# Side-chain requirements of a nanobody against hypoxic response protein 1

The target was hypoxic response protein 1 from Pseudomonadota. Its modelled binding site combined a helical surface with neighbouring strands and loops, mixing hydrophobic and charged side chains.

Target sequence: MKVKDVMHKGTTCVEPSTSVREIAKRMREGDIGAIPVKADNRLVGIVTDRDITCRALADSGDLAKMTAKDVMTKDVVCCSPDDDIKVAIEAMEAKQIRRLPVTDSHKTMIGMLSLGDISHKVSKELSGEALRAVSGHHA

Starting nanobody: QLQLVESGGGLVQAGGSMRLSCAASGTEFAFYMGWHRQAPGKQRELVAKIAYSHPTYDDSVKGRFTISRDNTKNTVYLQMNSLKVEDTAVYYCAAQGPLSNTFDYWGQGTQVTVSS

Modelled complex:
Amino acid sequence: MKVKDVMHKGTTCVEPSTSVREIAKRMREGDIGAIPVKADNRLVGIVTDRDITCRALADSGDLAKMTAKDVMTKDVVCCSPDDDIKVAIEAMEAKQIRRLPVTDSHKTMIGMLSLGDISHKVSKELSGEALRAVSGHHA
Amino acid sequence: QLQLVESGGGLVQAGGSMRLSCAASGTEFAFYMGWHRQAPGKQRELVAKIAYSHPTYDDSVKGRFTISRDNTKNTVYLQMNSLKVEDTAVYYCAAQGPLSNTFDYWGQGTQVTVSS
Repeated sequence: MKVKDVMHKGTTCVEPSTSVREIAKRMREGDIGAIPVKADNRLVGIVTDRDITCRALADSGDLAKMTAKDVMTKDVVCCSPDDDIKVAIEAMEAKQIRRLPVTDSHKTMIGMLSLGDISHKVSKELSGEALRAVSGHHA
Repeated sequence: QLQLVESGGGLVQAGGSMRLSCAASGTEFAFYMGWHRQAPGKQRELVAKIAYSHPTYDDSVKGRFTISRDNTKNTVYLQMNSLKVEDTAVYYCAAQGPLSNTFDYWGQGTQVTVSS
């Protein structure tokens, strides 16, 4: 099972200059805990709700002036769409994260892979009855 | 930055064994580490790579070579058994750093020569 078979294609990204306030608003509105940061069509970092809590709110700096560049995590594991899911799970465990950016060979952001995506897909593959039930869900 | 230093190459008889080591140093982590090789007049090719503990092998070395990694030392090993003359090449350590899914960091290479 490969990353491309499980991932969510596309994603909303912010720029390094995007304010922490705007990022938090997007997290709330999208019900998401992590937003990739893109510059020049390349992934340059990721901002998590933990980054905001620990690096923006906990520091003595002026929150109104803080941006993605100031708080983002740069030590980011990216996976390829052709990677085995086991590699992605191993990376999530090692880095204690629930989401990985998926990039192509040109470092372009093409999607996101979450632990929830993997869990849902694995459950469907392991149960023919559950797969049939899920296929009927559209009604 | 990552700096990669290979060791362990040399001359070995066909059917023999050899172990290569590659130590990574620097301030960045390496996600994939691996070994590529280049025989004279040939293109550089992937031999084996390993994420933290998940290995991948080229079909030509499967069952004969074993890649392993010590994540606390950021060091990767290639155990080469049942060596053949066609395994003769310069072996390069390589690594993928953060924000990348390509091998961007390369060692200087170590010569492995398998004699009949």

Residues were numbered sequentially along each chain, without an antibody numbering scheme. Initially, the nanobody's CDR1 loop lay across target Asp75, Val77, Asp83, Val87 and Ala91, and CDR2 met the helix around Glu90. CDR3 reached from target Leu43 and Val76 to Lys107.

All structures and all shifts in binding came from computation, and none was checked by experiment. Each variant was made from, and compared with, the best design so far, called the template.

## CDR3 against the strands and loops

With L99D, computed binding went down sharply. Binder Leu99 had rested against target Leu43, Val44 and Val76, sharing a backbone hydrogen bond with Val76. The variant could not be placed reliably, plausibly because a carboxylate was costly to bury in this hydrophobic patch.

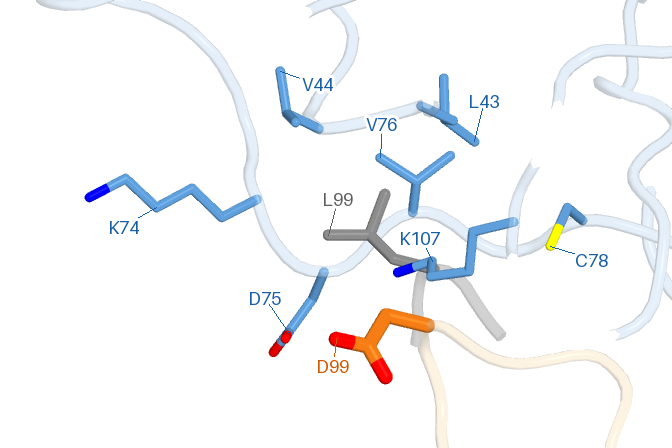
L99D beside target Leu43, Val44 and Val76, with the old side chain gray, the new one orange and target residues blue. Dashes in these pictures mark polar contacts in a single prediction; the description keeps to bonds found in a majority of the models.

T102G lowered predicted affinity. Binder Thr102 had touched target Ser105, whereas glycine, lacking a side chain, kept no lasting contact. Binder Tyr52 also lost its packing against target Ala91.

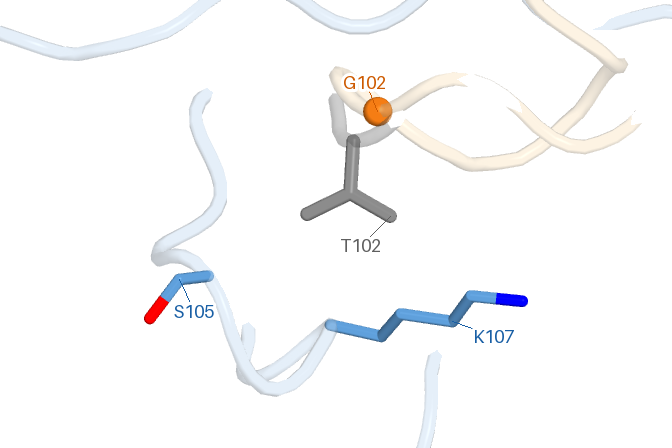
T102G with target Ser105 and Lys107.

Predicted affinity decreased with T102Y. The tyrosine lay against target Lys107 instead of Ser105, suggesting that added bulk did not compensate for losing the original contact.

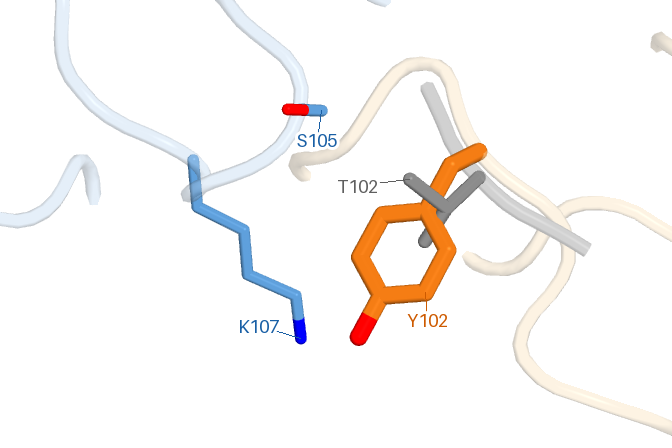
T102Y with target Ser105 and Lys107.

S100D gave a much lower predicted affinity. Binder Ser100 had only grazed target Cys78 and Lys107, yet the aspartate variant had no dependable binding geometry. Such light contacts did not explain so large a loss.

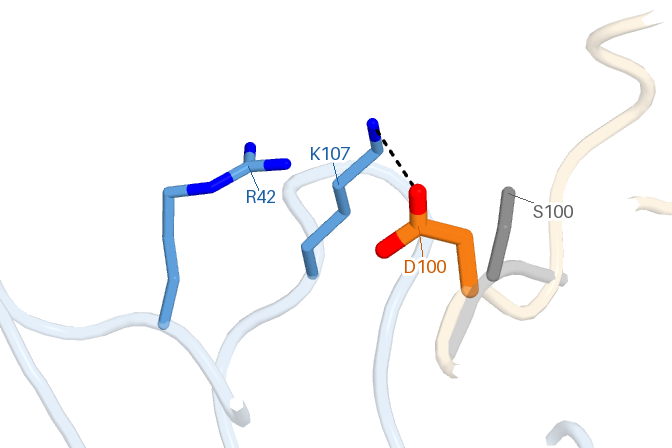
S100D with target Arg42 and Lys107.

For P98W, computed binding went down steeply. Binder Pro98 had sat against target Asp75, and the variant's placement was uncertain. The large indole may have fitted poorly, or the loop may have needed proline's restricted backbone to position Leu99.

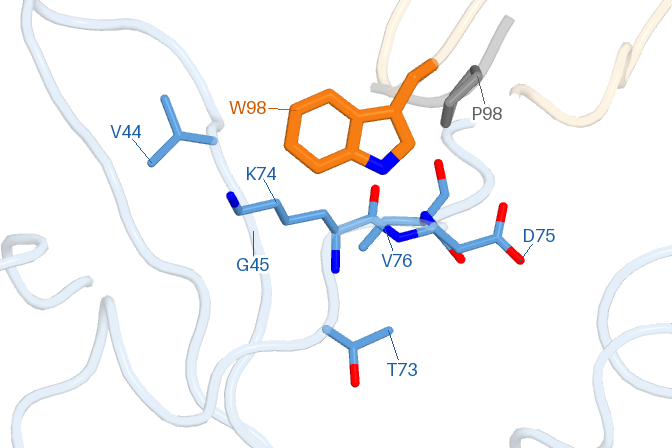
P98W laid onto the template's pose, near target Val44, Lys74, Asp75 and Val76.

## CDR1 and CDR2 around target Val87

F31Y decreased predicted affinity. Tyrosine kept the packing of binder Phe31 against target Val77, Val87 and Ala91, and added contact with Cys79 and a hydrogen bond to Asp83. Meanwhile, binder His54 lost contact with target Lys86. The new bond perhaps failed to repay the cost of removing water from the hydroxyl.

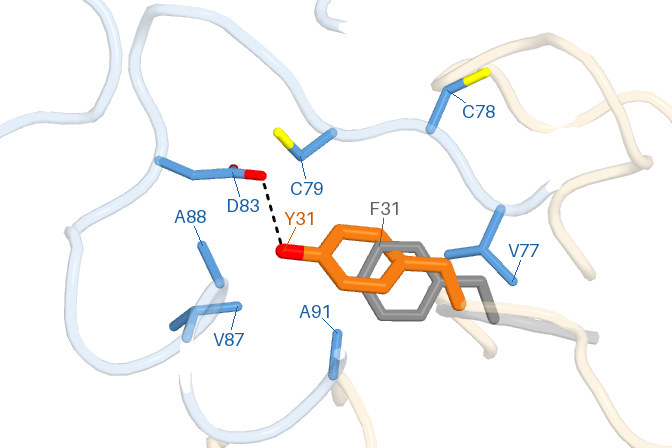
F31Y among target Val77, Cys79, Asp83, Val87 and Ala91.

With H54Y, computed binding went up, and this variant became the template. Both rings touched target Lys86 and Val87, but tyrosine contacted Asp84 where histidine had contacted Glu90. That exchange alone did not establish the source of the gain.

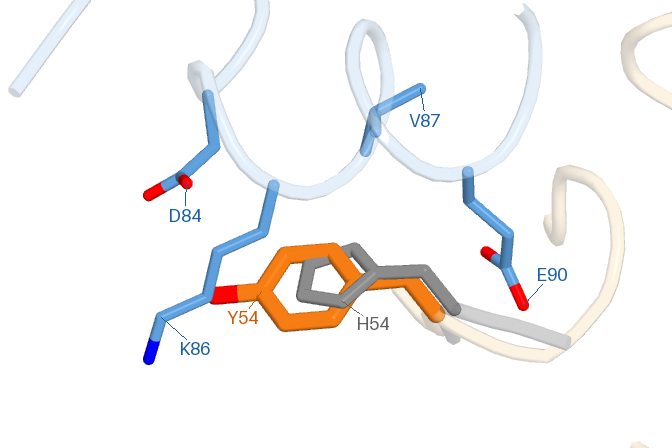
H54Y with target Asp84, Lys86, Val87 and Glu90.

## CDR3 from target Leu43 to Lys107

Predicted affinity was lower for the binder replacement D104E. Glutamate preserved the aspartate's salt bridge to target Lys107. Elsewhere, binder Gln96 gained a hydrogen bond to the backbone of target Cys78, while binder Tyr52 lost contact with target Ala91. Keeping the charge pair was evidently not sufficient.

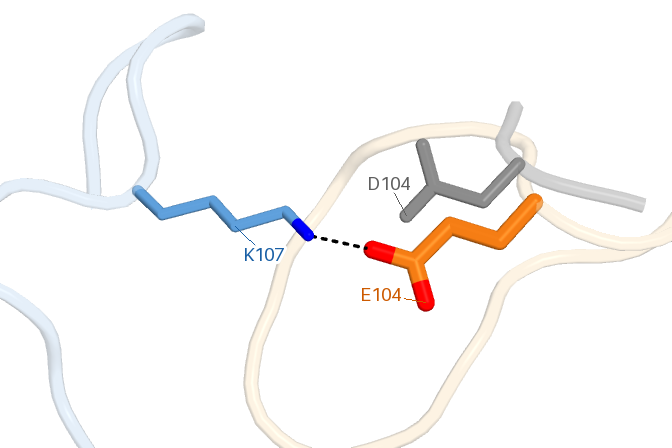
D104E beside target Lys107.

D104G caused a large decrease in predicted affinity. The salt bridge to target Lys107 disappeared, although binder Tyr32 gained packing against target Val87 and binder Tyr54 a backbone hydrogen bond to target Glu90. Glycine's flexibility may have loosened the base of CDR3, so the missing bridge was not necessarily the cause.

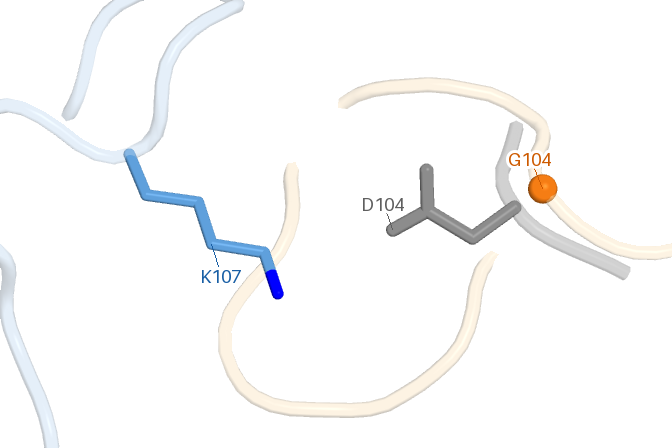
D104G beside target Lys107.

For L99F, predicted affinity was far lower. Leucine's fit against target Leu43, Val44 and Val76 gave way to a complex that could not be modelled with confidence. Together with the aspartate result, this suggested that the patch required a particular size and shape as well as hydrophobicity.

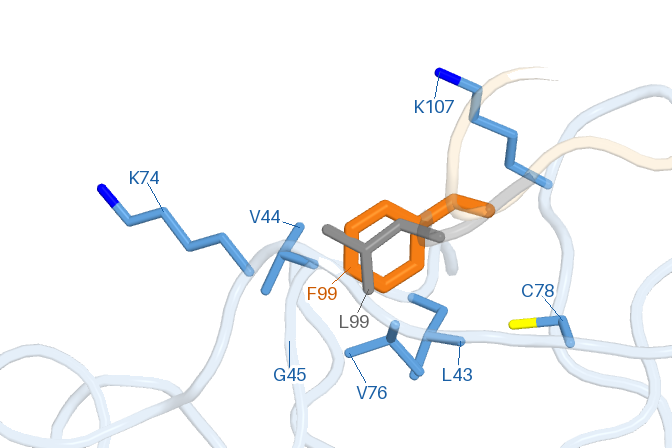
L99F among target Leu43, Val44, Val76 and Cys78.

D104Q left computed binding essentially unchanged, and the template was retained. Glutamine made no persistent target contact, while binder Asn101 gained a hydrogen bond to the backbone of the target's own Asp104. The salt bridge to target Lys107 thus appeared dispensable, although the contacts did not explain why glutamine fared better than glutamate.

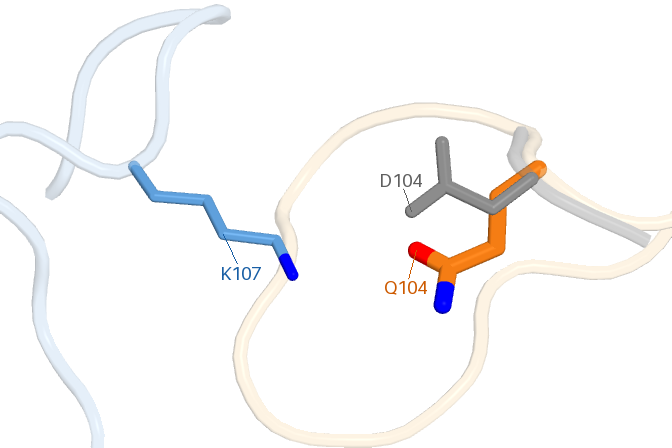
D104Q beside target Lys107.

N101S increased predicted affinity and was carried forward. Binder Asn101 had touched target Ser80 and hydrogen-bonded to the backbone and side chain of target Thr103. Serine kept these interactions, added packing against target Cys79 and bonded to Thr103 through its own backbone. Binder Tyr32 also gained contact with target Val87, and binder Gln96 a hydrogen bond to the backbone of target Cys78. The shorter side chain probably let the loop settle closer.

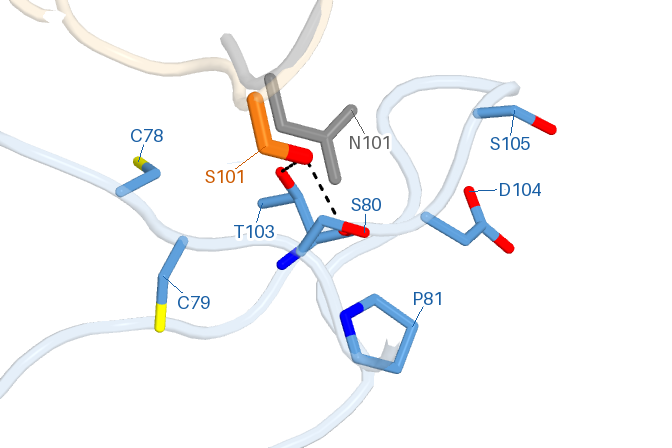
N101S with target Cys79, Ser80 and Thr103.

With T102L, predicted affinity stayed about level, and the replacement was not kept. Leucine preserved the contact with target Ser105 and also reached Lys107, while binder Tyr54 gained contact with target Glu90. Since glycine and tyrosine had both lost Ser105, packing there seemed to matter more than threonine's hydroxyl.

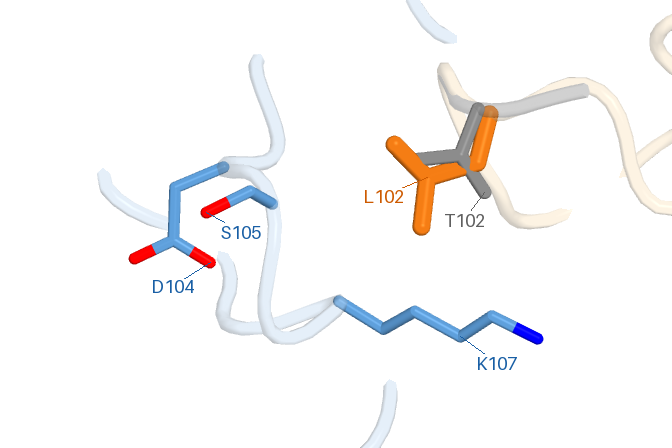
T102L with target Asp104, Ser105 and Lys107.

## CDR2 and CDR1 along the helix and adjacent loop

Computed binding held roughly steady with Y54E, so tyrosine remained. In the current template, binder Tyr54 packed only against target Val87. Glutamate kept that contact despite bringing a like charge near target Glu90, suggesting that an aromatic ring was not essential here.

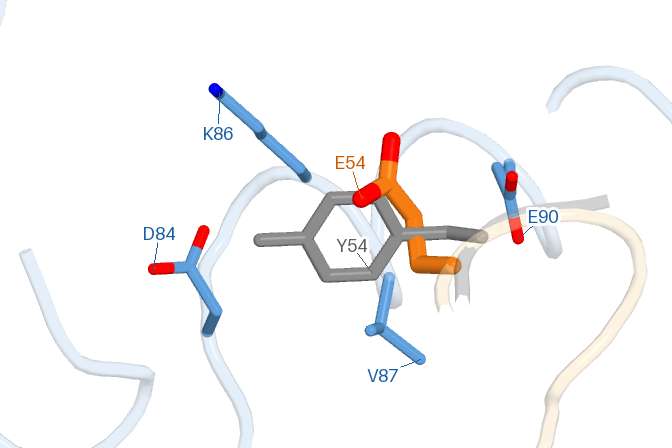
Y54E with target Asp84, Lys86, Val87 and Glu90.

S53N brought predicted affinity down. Binder Ser53 had hydrogen-bonded to target Glu90 through both backbone and side chain, whereas asparagine scarcely reached it. Binder Ala51 and Tyr54 gained contacts with target Val87 and Asp84, respectively, but binder Phe29 and Pro98 lost theirs with target Val77 and Asp75. Serine's short reach probably suited the paired bonds to the carboxylate.

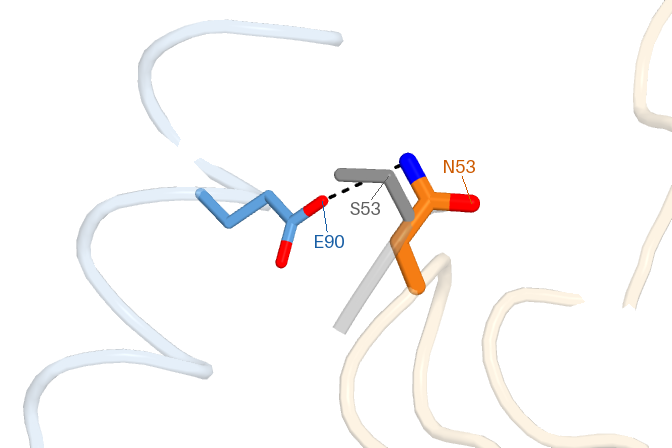
S53N beside target Glu90.

For F31P, computed binding went down. Proline touched target Val77 but, unlike phenylalanine, did not extend to Val87 and Ala91. Binder Ala51 picked up target Val87, while binder Phe29 and Pro98 again lost target Val77 and Asp75. Alongside the tyrosine result, this pointed to a preference for a large, wholly nonpolar side chain.

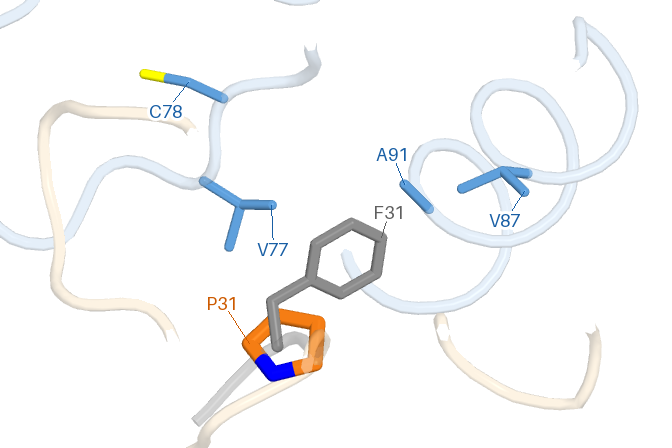
F31P among target Val77, Cys78, Val87 and Ala91.

Predicted affinity was higher with F29N, which entered the template. Binder Phe29 had lain against target Asp75 and Val77, and asparagine exchanged this packing for a hydrogen bond to Asp75. An amide able to donate hydrogen bonds was plausibly a better neighbour for the carboxylate than a nonpolar ring.

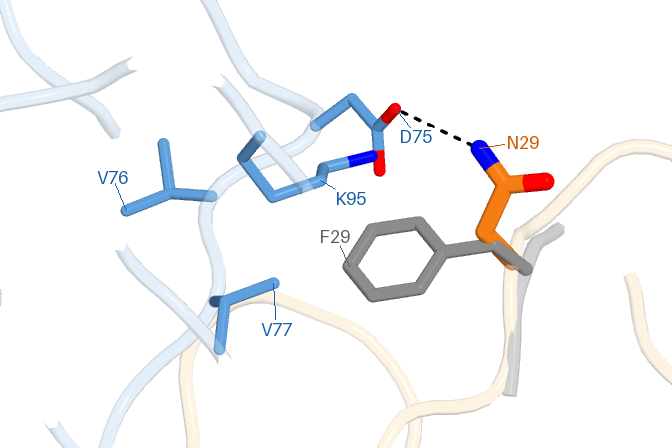
F29N with target Asp75, Val76, Val77 and Lys95.

Y52R decreased predicted affinity greatly. Arginine kept the backbone hydrogen bond to target Glu90 but lost tyrosine's packing against Glu90 and Ala94. Binder Asn29 and Pro98 also lost their contacts with target Asp75. New interactions did not compensate: binder Lys49 formed a salt bridge with target Asp83, and binder Phe31 and Tyr54 engaged target Glu90. The helix apparently favoured a ring here over a flexible cation, despite the nearby negative charge.

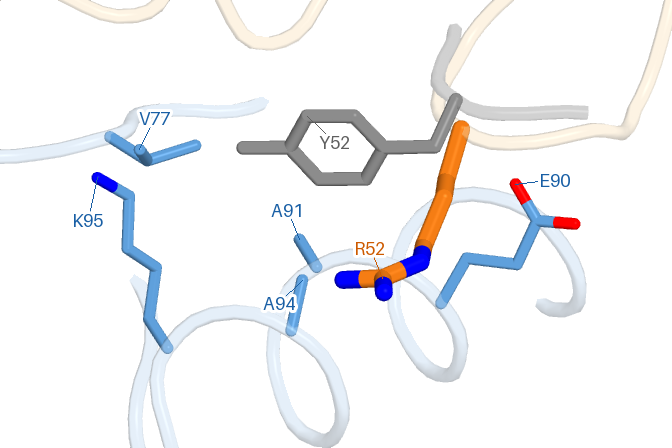
Y52R with target Glu90, Ala91, Ala94 and Lys95.

## The interface as a whole

The best design combined H54Y, N101S and F29N. Its predicted affinity was far higher than that of the starting nanobody, and its interface was modelled with confidence.

Final nanobody: QLQLVESGGGLVQAGGSMRLSCAASGTENAFYMGWHRQAPGKQRELVAKIAYSYPTYDDSVKGRFTISRDNTKNTVYLQMNSLKVEDTAVYYCAAQGPLSSTFDYWGQGTQVTVSS

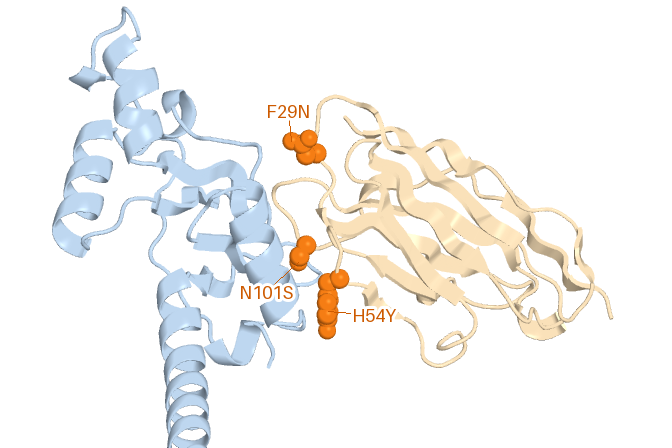
The final complex, with the target pale blue, the binder pale orange and the side chains changed by F29N, H54Y and N101S as orange spheres.

The predictions favoured closely fitted packing at three binder positions: Leu99 against target Leu43, Val44 and Val76; Phe31 across target Val77, Val87 and Ala91; and Tyr52 on the helix at target Glu90 and Ala94. Around these, they favoured compact hydrogen-bonding residues, with binder Asn29, Ser53 and Ser101 facing target Asp75, Glu90 and Thr103, respectively. Binder Pro98 and Ser100 were best retained, although each was compared with only one alternative.

Other binder positions allowed some choice: tyrosine or glutamate at 54, threonine or leucine at 102, and aspartate or glutamine at 104. The predictions argued against acidic residues at 99 and 100, aromatic bulk at 98, 99 and 102, glycine at 102 and 104, and arginine at 52. Overall, they rewarded side chains of suitable size and polarity more reliably than added hydrogen bonds or salt bridges alone.